How can a small protein cover a surface that mixes exposed backbone, oily side chains and charged groups? Each polar group taken from water needs a new partner, and each nonpolar patch needs a complementary shape. The site in question belongs to a DNA (cytosine-5-)-methyltransferase from Acidithiobacillus ferrivorans.

The target sequence, possibly one domain of the enzyme, is: MPVPIIDLFAGPGGLGEGFASLKDHKLQPFFEIGLSIEKDAVAHRTLTLRAVFRRLHGTNDVKHYYRYIRGEIDEASFRGVPAVASAFEHATTEARCLELGKSDEASIDREIRAALKGQETWVLIGGPPCQAYSLAGR

The starting design, a 91-residue minibinder, is: RRYVELSSSGGGPGVLVVLQLSSDLDEEEIREIIEEAQRIGRRFARRMPPSRRDEVRELAREVVRRILSDDDDDDDDDDAQRAFIFDVPPD

A model of the two together, with the target as the first chain:
Amino acid sequence: MPVPIIDLFAGPGGLGEGFASLKDHKLQPFFEIGLSIEKDAVAHRTLTLRAVFRRLHGTNDVKHYYRYIRGEIDEASFRGVPAVASAFEHATTEARCLELGKSDEASIDREIRAALKGQETWVLIGGPPCQAYSLAGR
Amino acid sequence: RRYVELSSSGGGPGVLVVLQLSSDLDEEEIREIIEEAQRIGRRFARRMPPSRRDEVRELAREVVRRILSDDDDDDDDDDAQRAFIFDVPPD
């Protein structure tokens, strides 16, 4: 079982992706992002696309992601592919656009608890965006 | 390069926290962010098995080192990210 990551102040997802990309000797992930939170809608769009890619990667359906970023299909066509629609469903559960401190704390706590899946070993990560991350926003 | 590890013993139970913070933050801002992470971490901290804890911490260090060493932003330390790795024990 991979170690869950709770990513507060996720930005576009760079730190979280650093953890998610680390593999064991069987090429299985050591870490899995269970929940990531970002208040900025532009950064959150990138964060979400990273989560979609992670779910499609290693499957035949990742070709639809590459066609989308190359501009060969539009977003509606991309999201219309069943495997991609499913990846977006998972990604929107994982990558949340909300502001800590202004959202209901009990609701966020329930989401964290669900993301941990009862595991005793987990990691909390976070990092406010630096100016480089802010400029990379779309 | 701008790596700071706060946990002293490495023997701390509970949740591991990894923060990547801009060097633009002053010490009061950094303290406030660390305290918030500790507050959240304490609510969900569980005792981490010792062998798993050491493995997870070393892997987290590797991730942080790779991220910080790839920063080639003009060699100026003022533009650097700072990373903090520490444990938050359960109550």
């Amino acid at each position: 079982m991979p170690v869950p990551i709770i990513d507060l102040f996720a930005g576009p997802g760079g730190l979280g992706e650093g953890f998610a990309s680390l593999k064991d000797h069987k090429l299985q992930p050591f870490f899995e992002i269970g929940l990531s939170i970002e208040k900025d809608a532009v950064a959150h769009r990138t964060l979400t696309l990273r989560a979609v890619f992670r779910r499609l990667h290693g499957t035949n359906d990742v070709k639809h992601y590459y066609r989308y970023i190359r501009g060969e299909i539009d977003e509606a066509s991309f999201r219309g592919v069943p495997a991609v629609a499913s990846a977006f469903e998972h990604a929107t559960t994982e990558a949340r656009c909300l502001e800590l401190g202004k959202s209901d704390e009990a609701s966020i706590d329930r989401e964290i608890r669900a993301a941990l899946k009862g595991q005793e070993t987990w990691v909390l990560i976070g990092g406010p965006p630096c100016q480089a991350y802010s400029l990379a926003g779309r | 390069r701008r790596y700071v590890e706060l946990s002293s013993s490495g023997g701390g139970p509970g949740v591991l926290v990894v923060l990547q913070l801009s060097s633009d933050l002053d010490e009061e801002e950094i303290r406030e962010i660390i305290e918030e992470a500790q507050r959240i971490g304490r609510r969900f901290a569980r005792r981490m098995p010792p062998s798993r804890r050491d493995e997870v911490r070393e892997l987290a260090r590797e991730v942080v080192r790779r991220i910080l060493s790839d920063d080639d932003d003009d060699d100026d330390d003022d533009d650097a990210q700072r990373a903090f790795i520490f444990d938050v024990p359960p109550d």

All structures and binding effects here are model predictions, and experiments might show something different.

The binder's first strand pairs with the target strand running from Val123 to Gly126, and two binder helices lie on either side. Each variant is compared with the parent sequence, the best design up to that point.

We begin with V18K. Binder Val18 lies against target Phe19 and makes backbone hydrogen bonds with Leu124 and Gly126. The variant scores far below the parent sequence, and the model cannot settle on a complex. Lysine has the same backbone groups, so the likely problem is a long, charged side chain in a nonpolar space.

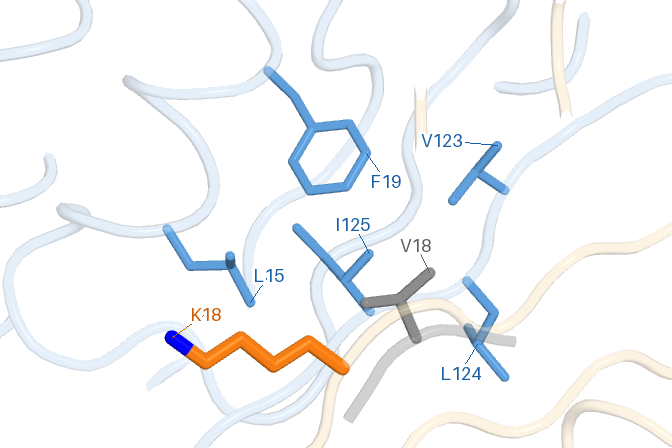
V18K near target Leu15, Phe19 and Val123 to Ile125, with the old side chain gray, the new one orange and target residues blue. The close-ups each come from a single predicted structure, whose polar contacts are dashed; the discussion ignores those that don't recur across predictions.

R52L replaces an arginine in the binder's second helix that rests on target Thr121. The result is a much poorer predicted binder, with no reliable placement. Arginine's reach or charge may matter, but this modest contact does not explain so large a loss.

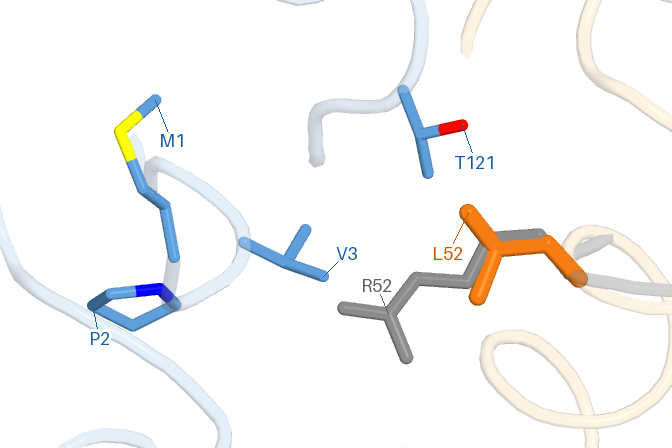
R52L with target Met1, Pro2, Val3 and Thr121.

In the binder's first helix, Arg43 forms salt bridges with target Glu105 and Asp109. Swapping it for phenylalanine, R43F, gives a variant that is far inferior by the score. No dependable complex emerges, plausibly because a neutral ring cannot compensate the carboxylates it would cover.

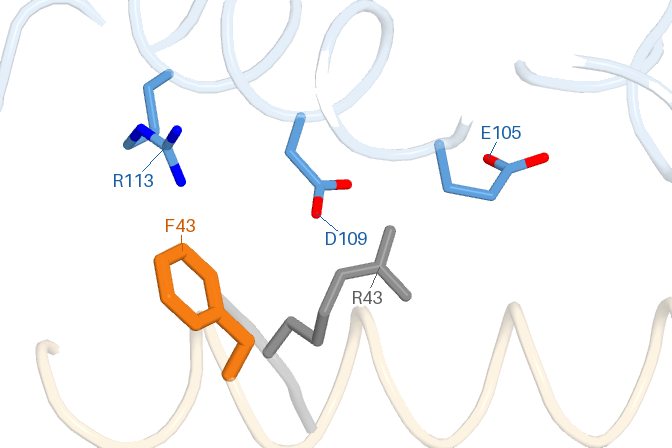
R43F with target Glu105, Asp109 and Arg113.

R43H offers those same acidic partners of Arg43 a polar ring. It scores far below the parent sequence, and its binding mode is uncertain. Histidine is shorter than arginine and mostly uncharged at neutral pH, so both swaps suggest that this position needs a positive charge with reach.

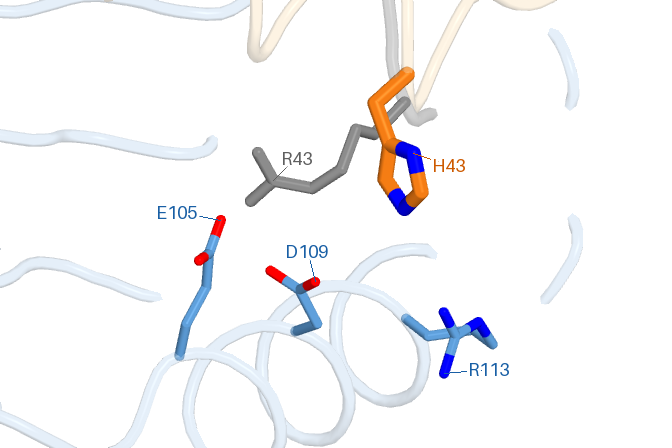
R43H, overlaid on the parent's pose, with target Glu105, Asp109 and Arg113.

V15N changes a binder strand residue that contacts target Trp122 and Val123. This variant is a better predicted binder and becomes the parent sequence. Asn15 stays against Trp122 and hydrogen-bonds to it and to the backbone of Glu120, while binder Glu55 and Val56 gain contact with target Phe30. The amide probably helps by satisfying polar groups that valine's side chain cannot.

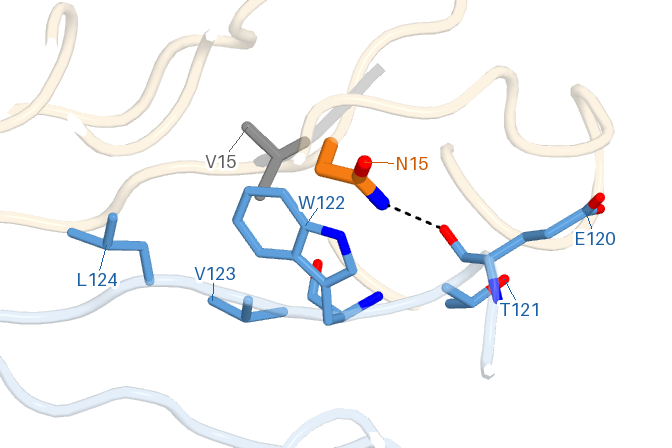
V15N beside target residues Glu120 to Leu124.

Binder Phe44 nestles among target Asp109, Ile112, Arg113, Leu116 and Trp122, with a backbone hydrogen bond to the tryptophan. F44A trims it to a methyl group. The score falls far below the parent's, and the model finds no convincing arrangement. Removing the ring presumably leaves this largely nonpolar pocket unfilled.

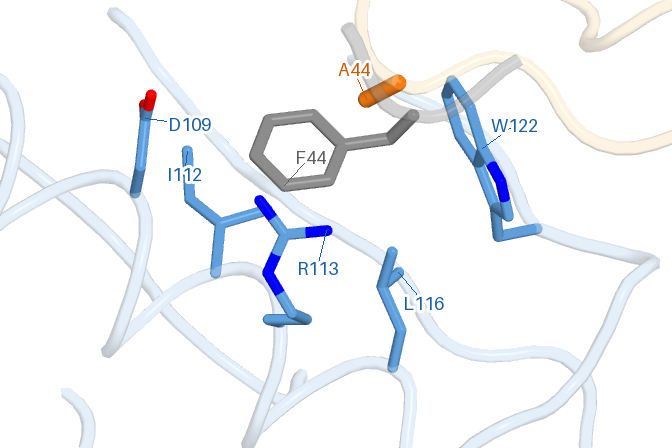
F44A, overlaid on the parent's pose, with target Asp109, Ile112, Arg113, Leu116 and Trp122.

R52E reverses the charge of binder Arg52, which now only grazes target Val3, Phe30 and Thr121. By the score it is greatly inferior, and it yields no trustworthy complex. Since both leucine and glutamate fare badly, arginine may contribute electrostatically or support the binder's own fold; the contacts leave the cause open.

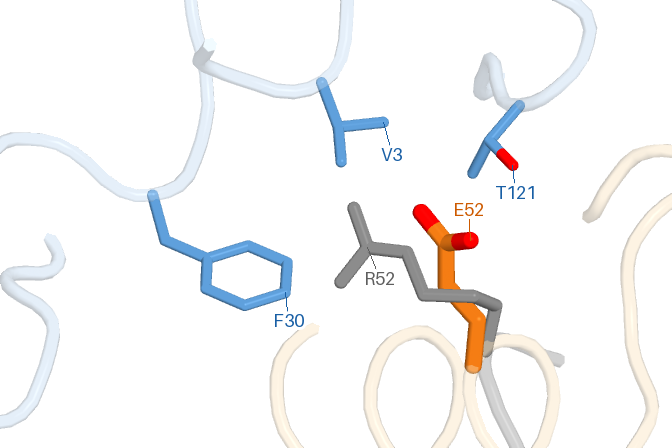
R52E, overlaid on the parent's pose, with target Val3, Phe30 and Thr121.

N15S/E36K/F44W/R46G changes four binder residues together. Asn15 hydrogen-bonds to target Glu120 and Trp122, Glu36 touches Phe9, Phe44 fills the pocket beside Ile112, and Arg46 meets Glu120. The combination is a far poorer predicted binder, and its position on the target is unresolved. Several interactions are disturbed at once, so no single swap can be blamed.

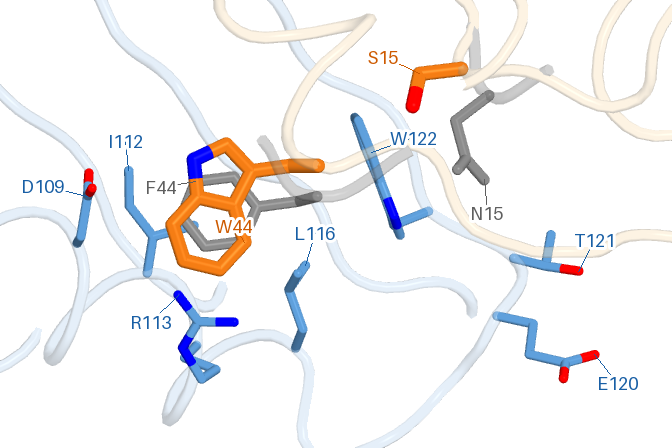
F44W and N15S, overlaid on the parent's pose, with target residues including Ile112, Glu120 and Trp122.

L59A shortens a leucine in the binder's second helix that touches target Leu22, Phe30 and Phe31. It scores far above the parent sequence and is carried forward. Ala59 still meets both phenylalanines, binder Val63 now reaches target Leu22, and binder Gln20 lies against target Leu15. A smaller side chain may let the helix seat more comfortably. Notice that a nonpolar patch does not always favor the larger nonpolar residue.

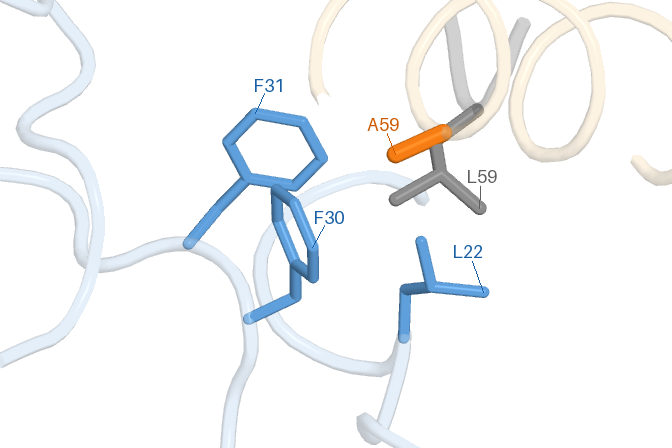
L59A with target Leu22, Phe30 and Phe31.

Next is N15H/L21A/I33W/M48P. In the parent, binder Asn15 bonds to the backbone of target Glu120 and Trp122, and Met48 rests on Thr121. Binder Leu21 skims Gly127 and Pro129, and Ile33 skims Pro129 and Tyr133. This variant is far inferior by the score.

Ala21 now contacts target Pro128, and Trp33 covers Phe9, Pro128 and Pro129. His15 hydrogen-bonds to Trp122 but loses the Glu120 bond, and Pro48 has no steady partner. Those losses may outweigh the added packing, although the swaps cannot be separated.

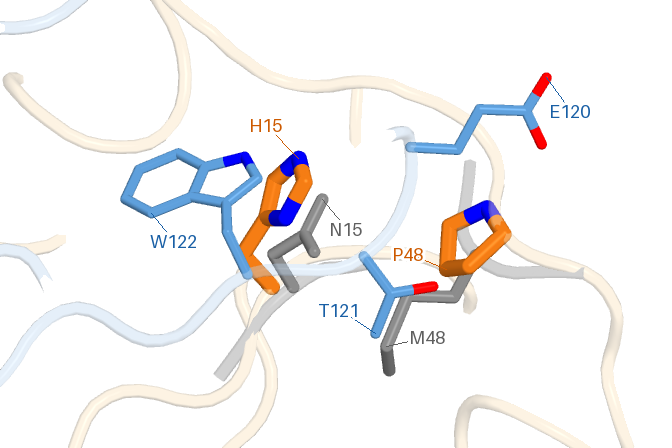
N15H and M48P with target Glu120, Thr121 and Trp122.

Q20L alters a binder strand residue that contacts target Leu15 and pairs with the backbone of Gly126. The score is essentially level, and the parent sequence stays. Leucine keeps both interactions, suggesting that glutamine's side-chain amide contributes little here.

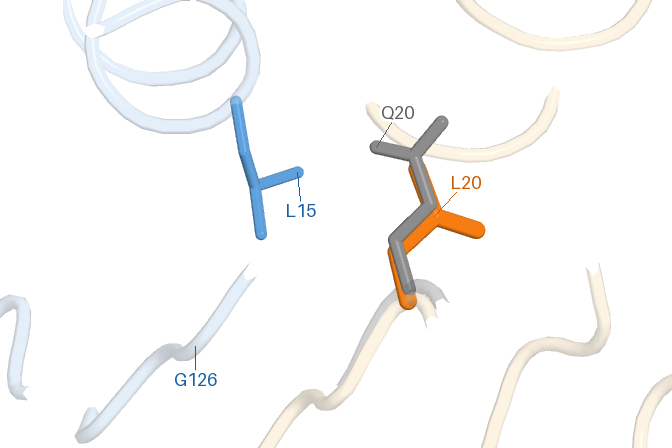
Q20L with target Leu15 and Gly126.

Consider L16V/L25I/I40M/F44W. Binder Leu16 touches target Val123 and pairs with Leu124, Leu25 has no regular partner, Ile40 meets Leu8, and Phe44 occupies its pocket. Together the swaps make a much poorer predicted binder.

Val16 and Ile25 behave like the residues they replace, and Met40 adds contact with target Leu100. Trp44 hydrogen-bonds to Asp109 but no longer packs with Leu116 or Trp122, and binder Arg43 loses its salt bridge to Glu105. The larger ring may fit badly and disturb its neighbor, though F44W is never tested alone.

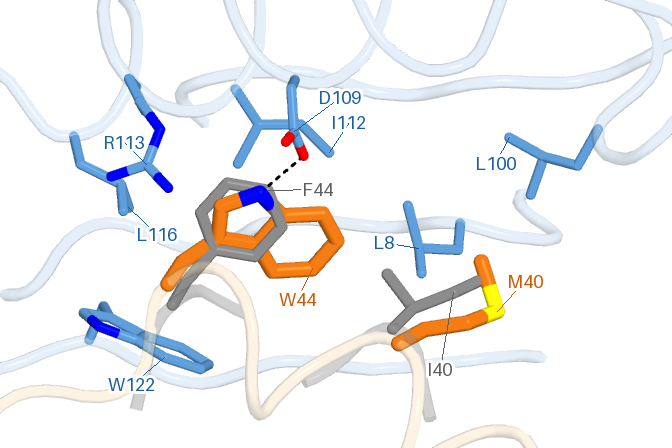
F44W and I40M with target residues including Leu8, Leu100, Asp109, Leu116 and Trp122.

Binder Ala60 sits against target Phe19, and A60Y puts a large ring in its place. The variant scores far below the parent sequence, with no credible docked structure. There is probably too little room between the helix and the target for tyrosine.

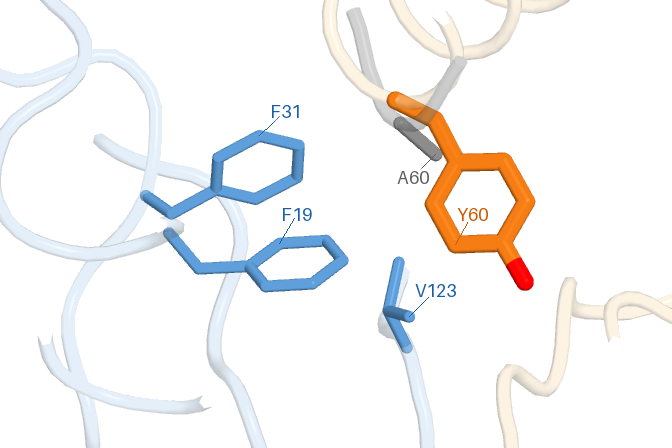
A60Y with target Phe19, Phe31 and Val123.

Q20L/I33R/I40V/G41A spans the binder's strand and first helix. Gln20 contacts target Leu15 and Gly126, and Ile40 meets Leu8. Ile33 lightly brushes Pro129 and Tyr133, as Gly41 does Trp122 and Leu124. This combination is superior by the score and becomes the parent sequence.

Leu20 adds contact with target Pro129, Val40 adds Leu124, and binder Arg33 and Glu36 both lie against Phe9. Ala41 remains marginal to the interface, and binder Arg39 gives up its salt bridge to Glu105. Better packing, perhaps with alanine steadying the helix, could explain the gain. Q20L alone makes no clear difference, so the other swaps seem to be involved, but none can be singled out.

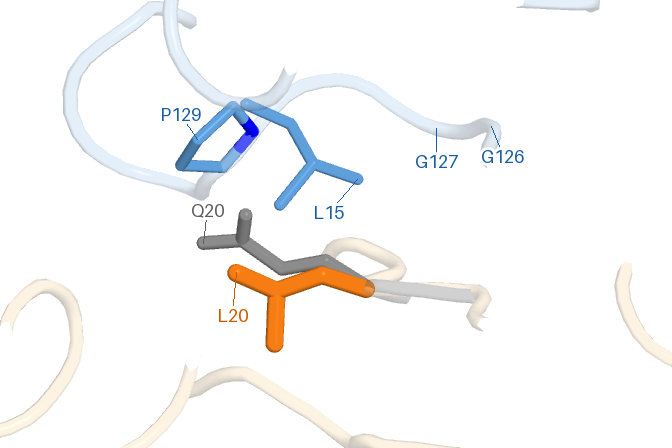
Q20L, from the combined variant, with target Leu15, Gly126, Gly127 and Pro129.

L68M concerns a leucine in the binder's second helix with no lasting target contact. It scores about the same as the parent sequence, which is retained. Methionine also stays clear of the target, as fits a conservative swap outside the interface.

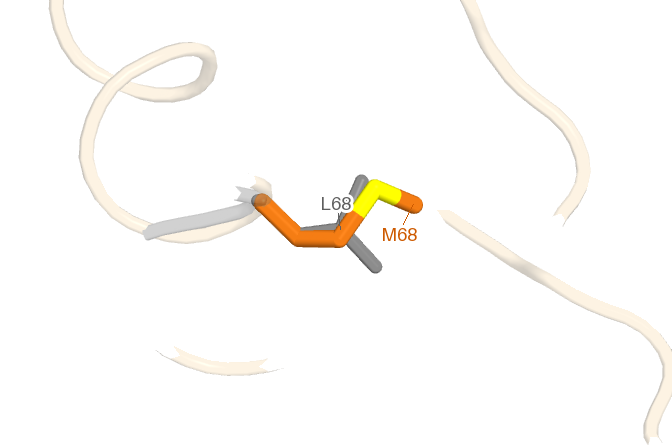
L68M, with no target residue close enough to be drawn.

I67V removes a carbon from binder Ile67, which leans on target Leu15. The score hardly moves, and the swap is not kept. Val67 only grazes target Leu15 and Gly18, so this peripheral contact appears to count for little.

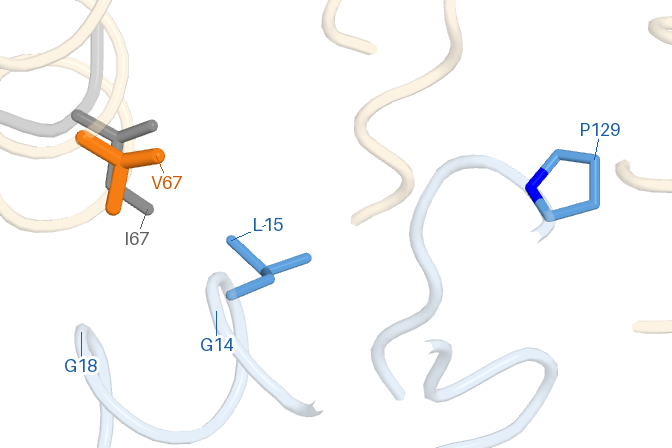
I67V with target Gly14, Leu15, Gly18 and Pro129.

In L19H/L21F/A41E/E62T, binder Leu19 starts out against target Gly126. The other binder residues make only glancing contacts: Leu21 with Gly126 to Pro128, Ala41 with Trp122 and Leu124, and Glu62 with Leu22. The variant is far inferior by the score.

None of the new residues engages the target closely. Binder Asn15 and Arg46 lose their hydrogen bond and salt bridge to target Glu120, and Val40 loses Leu124. Polar groups at positions 19 and 41 may unsettle the nonpolar packing around the paired strands, but the cause is not isolated.

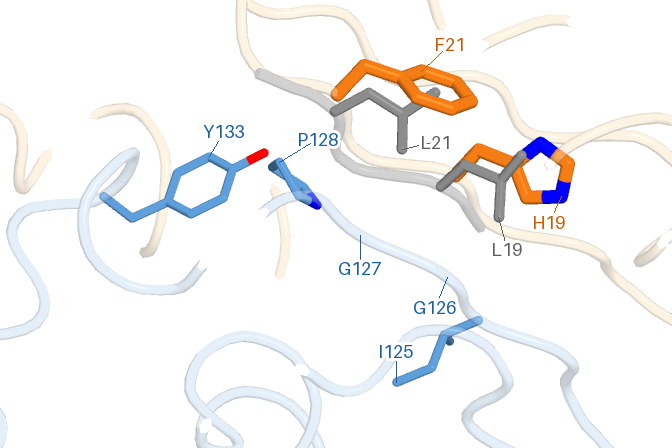
L21F and L19H with target Ile125 to Pro128 and Tyr133.

The best design overall carries V15N, L59A and Q20L/I33R/I40V/G41A. It scores far above the starting design, and its interface is modelled with confidence.

Its sequence is: RRYVELSSSGGGPGNLVVLLLSSDLDEEEIRERIEEAQRVARRFARRMPPSRRDEVREAAREVVRRILSDDDDDDDDDDAQRAFIFDVPPD

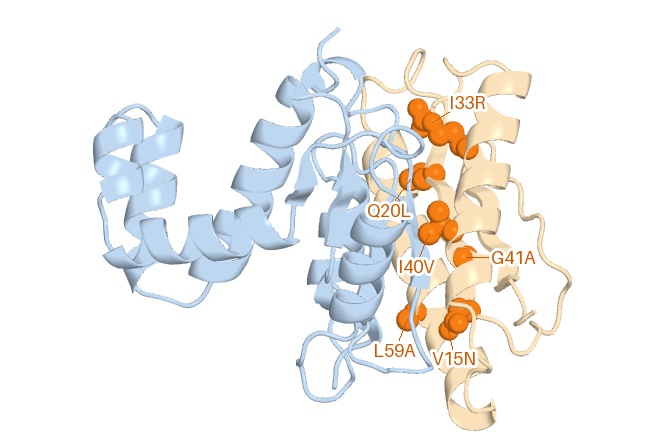
The final complex, with the target pale blue, the binder pale orange and side chains that differ from the start as orange spheres.

What does this target want? The predictions favor a binder strand whose residues 16, 18 and 20 pair with the backbone of target Leu124 and Gly126. Position 18 suits a compact nonpolar side chain, position 20 accepts glutamine or leucine, and position 15 prefers asparagine for hydrogen bonding to target Glu120 and Trp122.

On the first helix, the predictions favor arginine at 43, facing target Glu105 and Asp109, and phenylalanine at 44, filling the pocket lined by Ile112, Leu116 and Trp122. On the second, they favor alanines at 59 and 60 against target Phe30, Phe31 and Phe19, and retaining Arg52, for reasons that remain unclear. Binder positions 67 and 68 tolerate conservative swaps.

The changes to avoid, by these predictions, are a charge at binder position 18, loss of the arginine at 43 or 52, a cavity at 44, and bulk at 59 or 60. Tryptophan at 44 and polar residues at 19 or 41 also deserve caution, although that evidence comes only from combined swaps.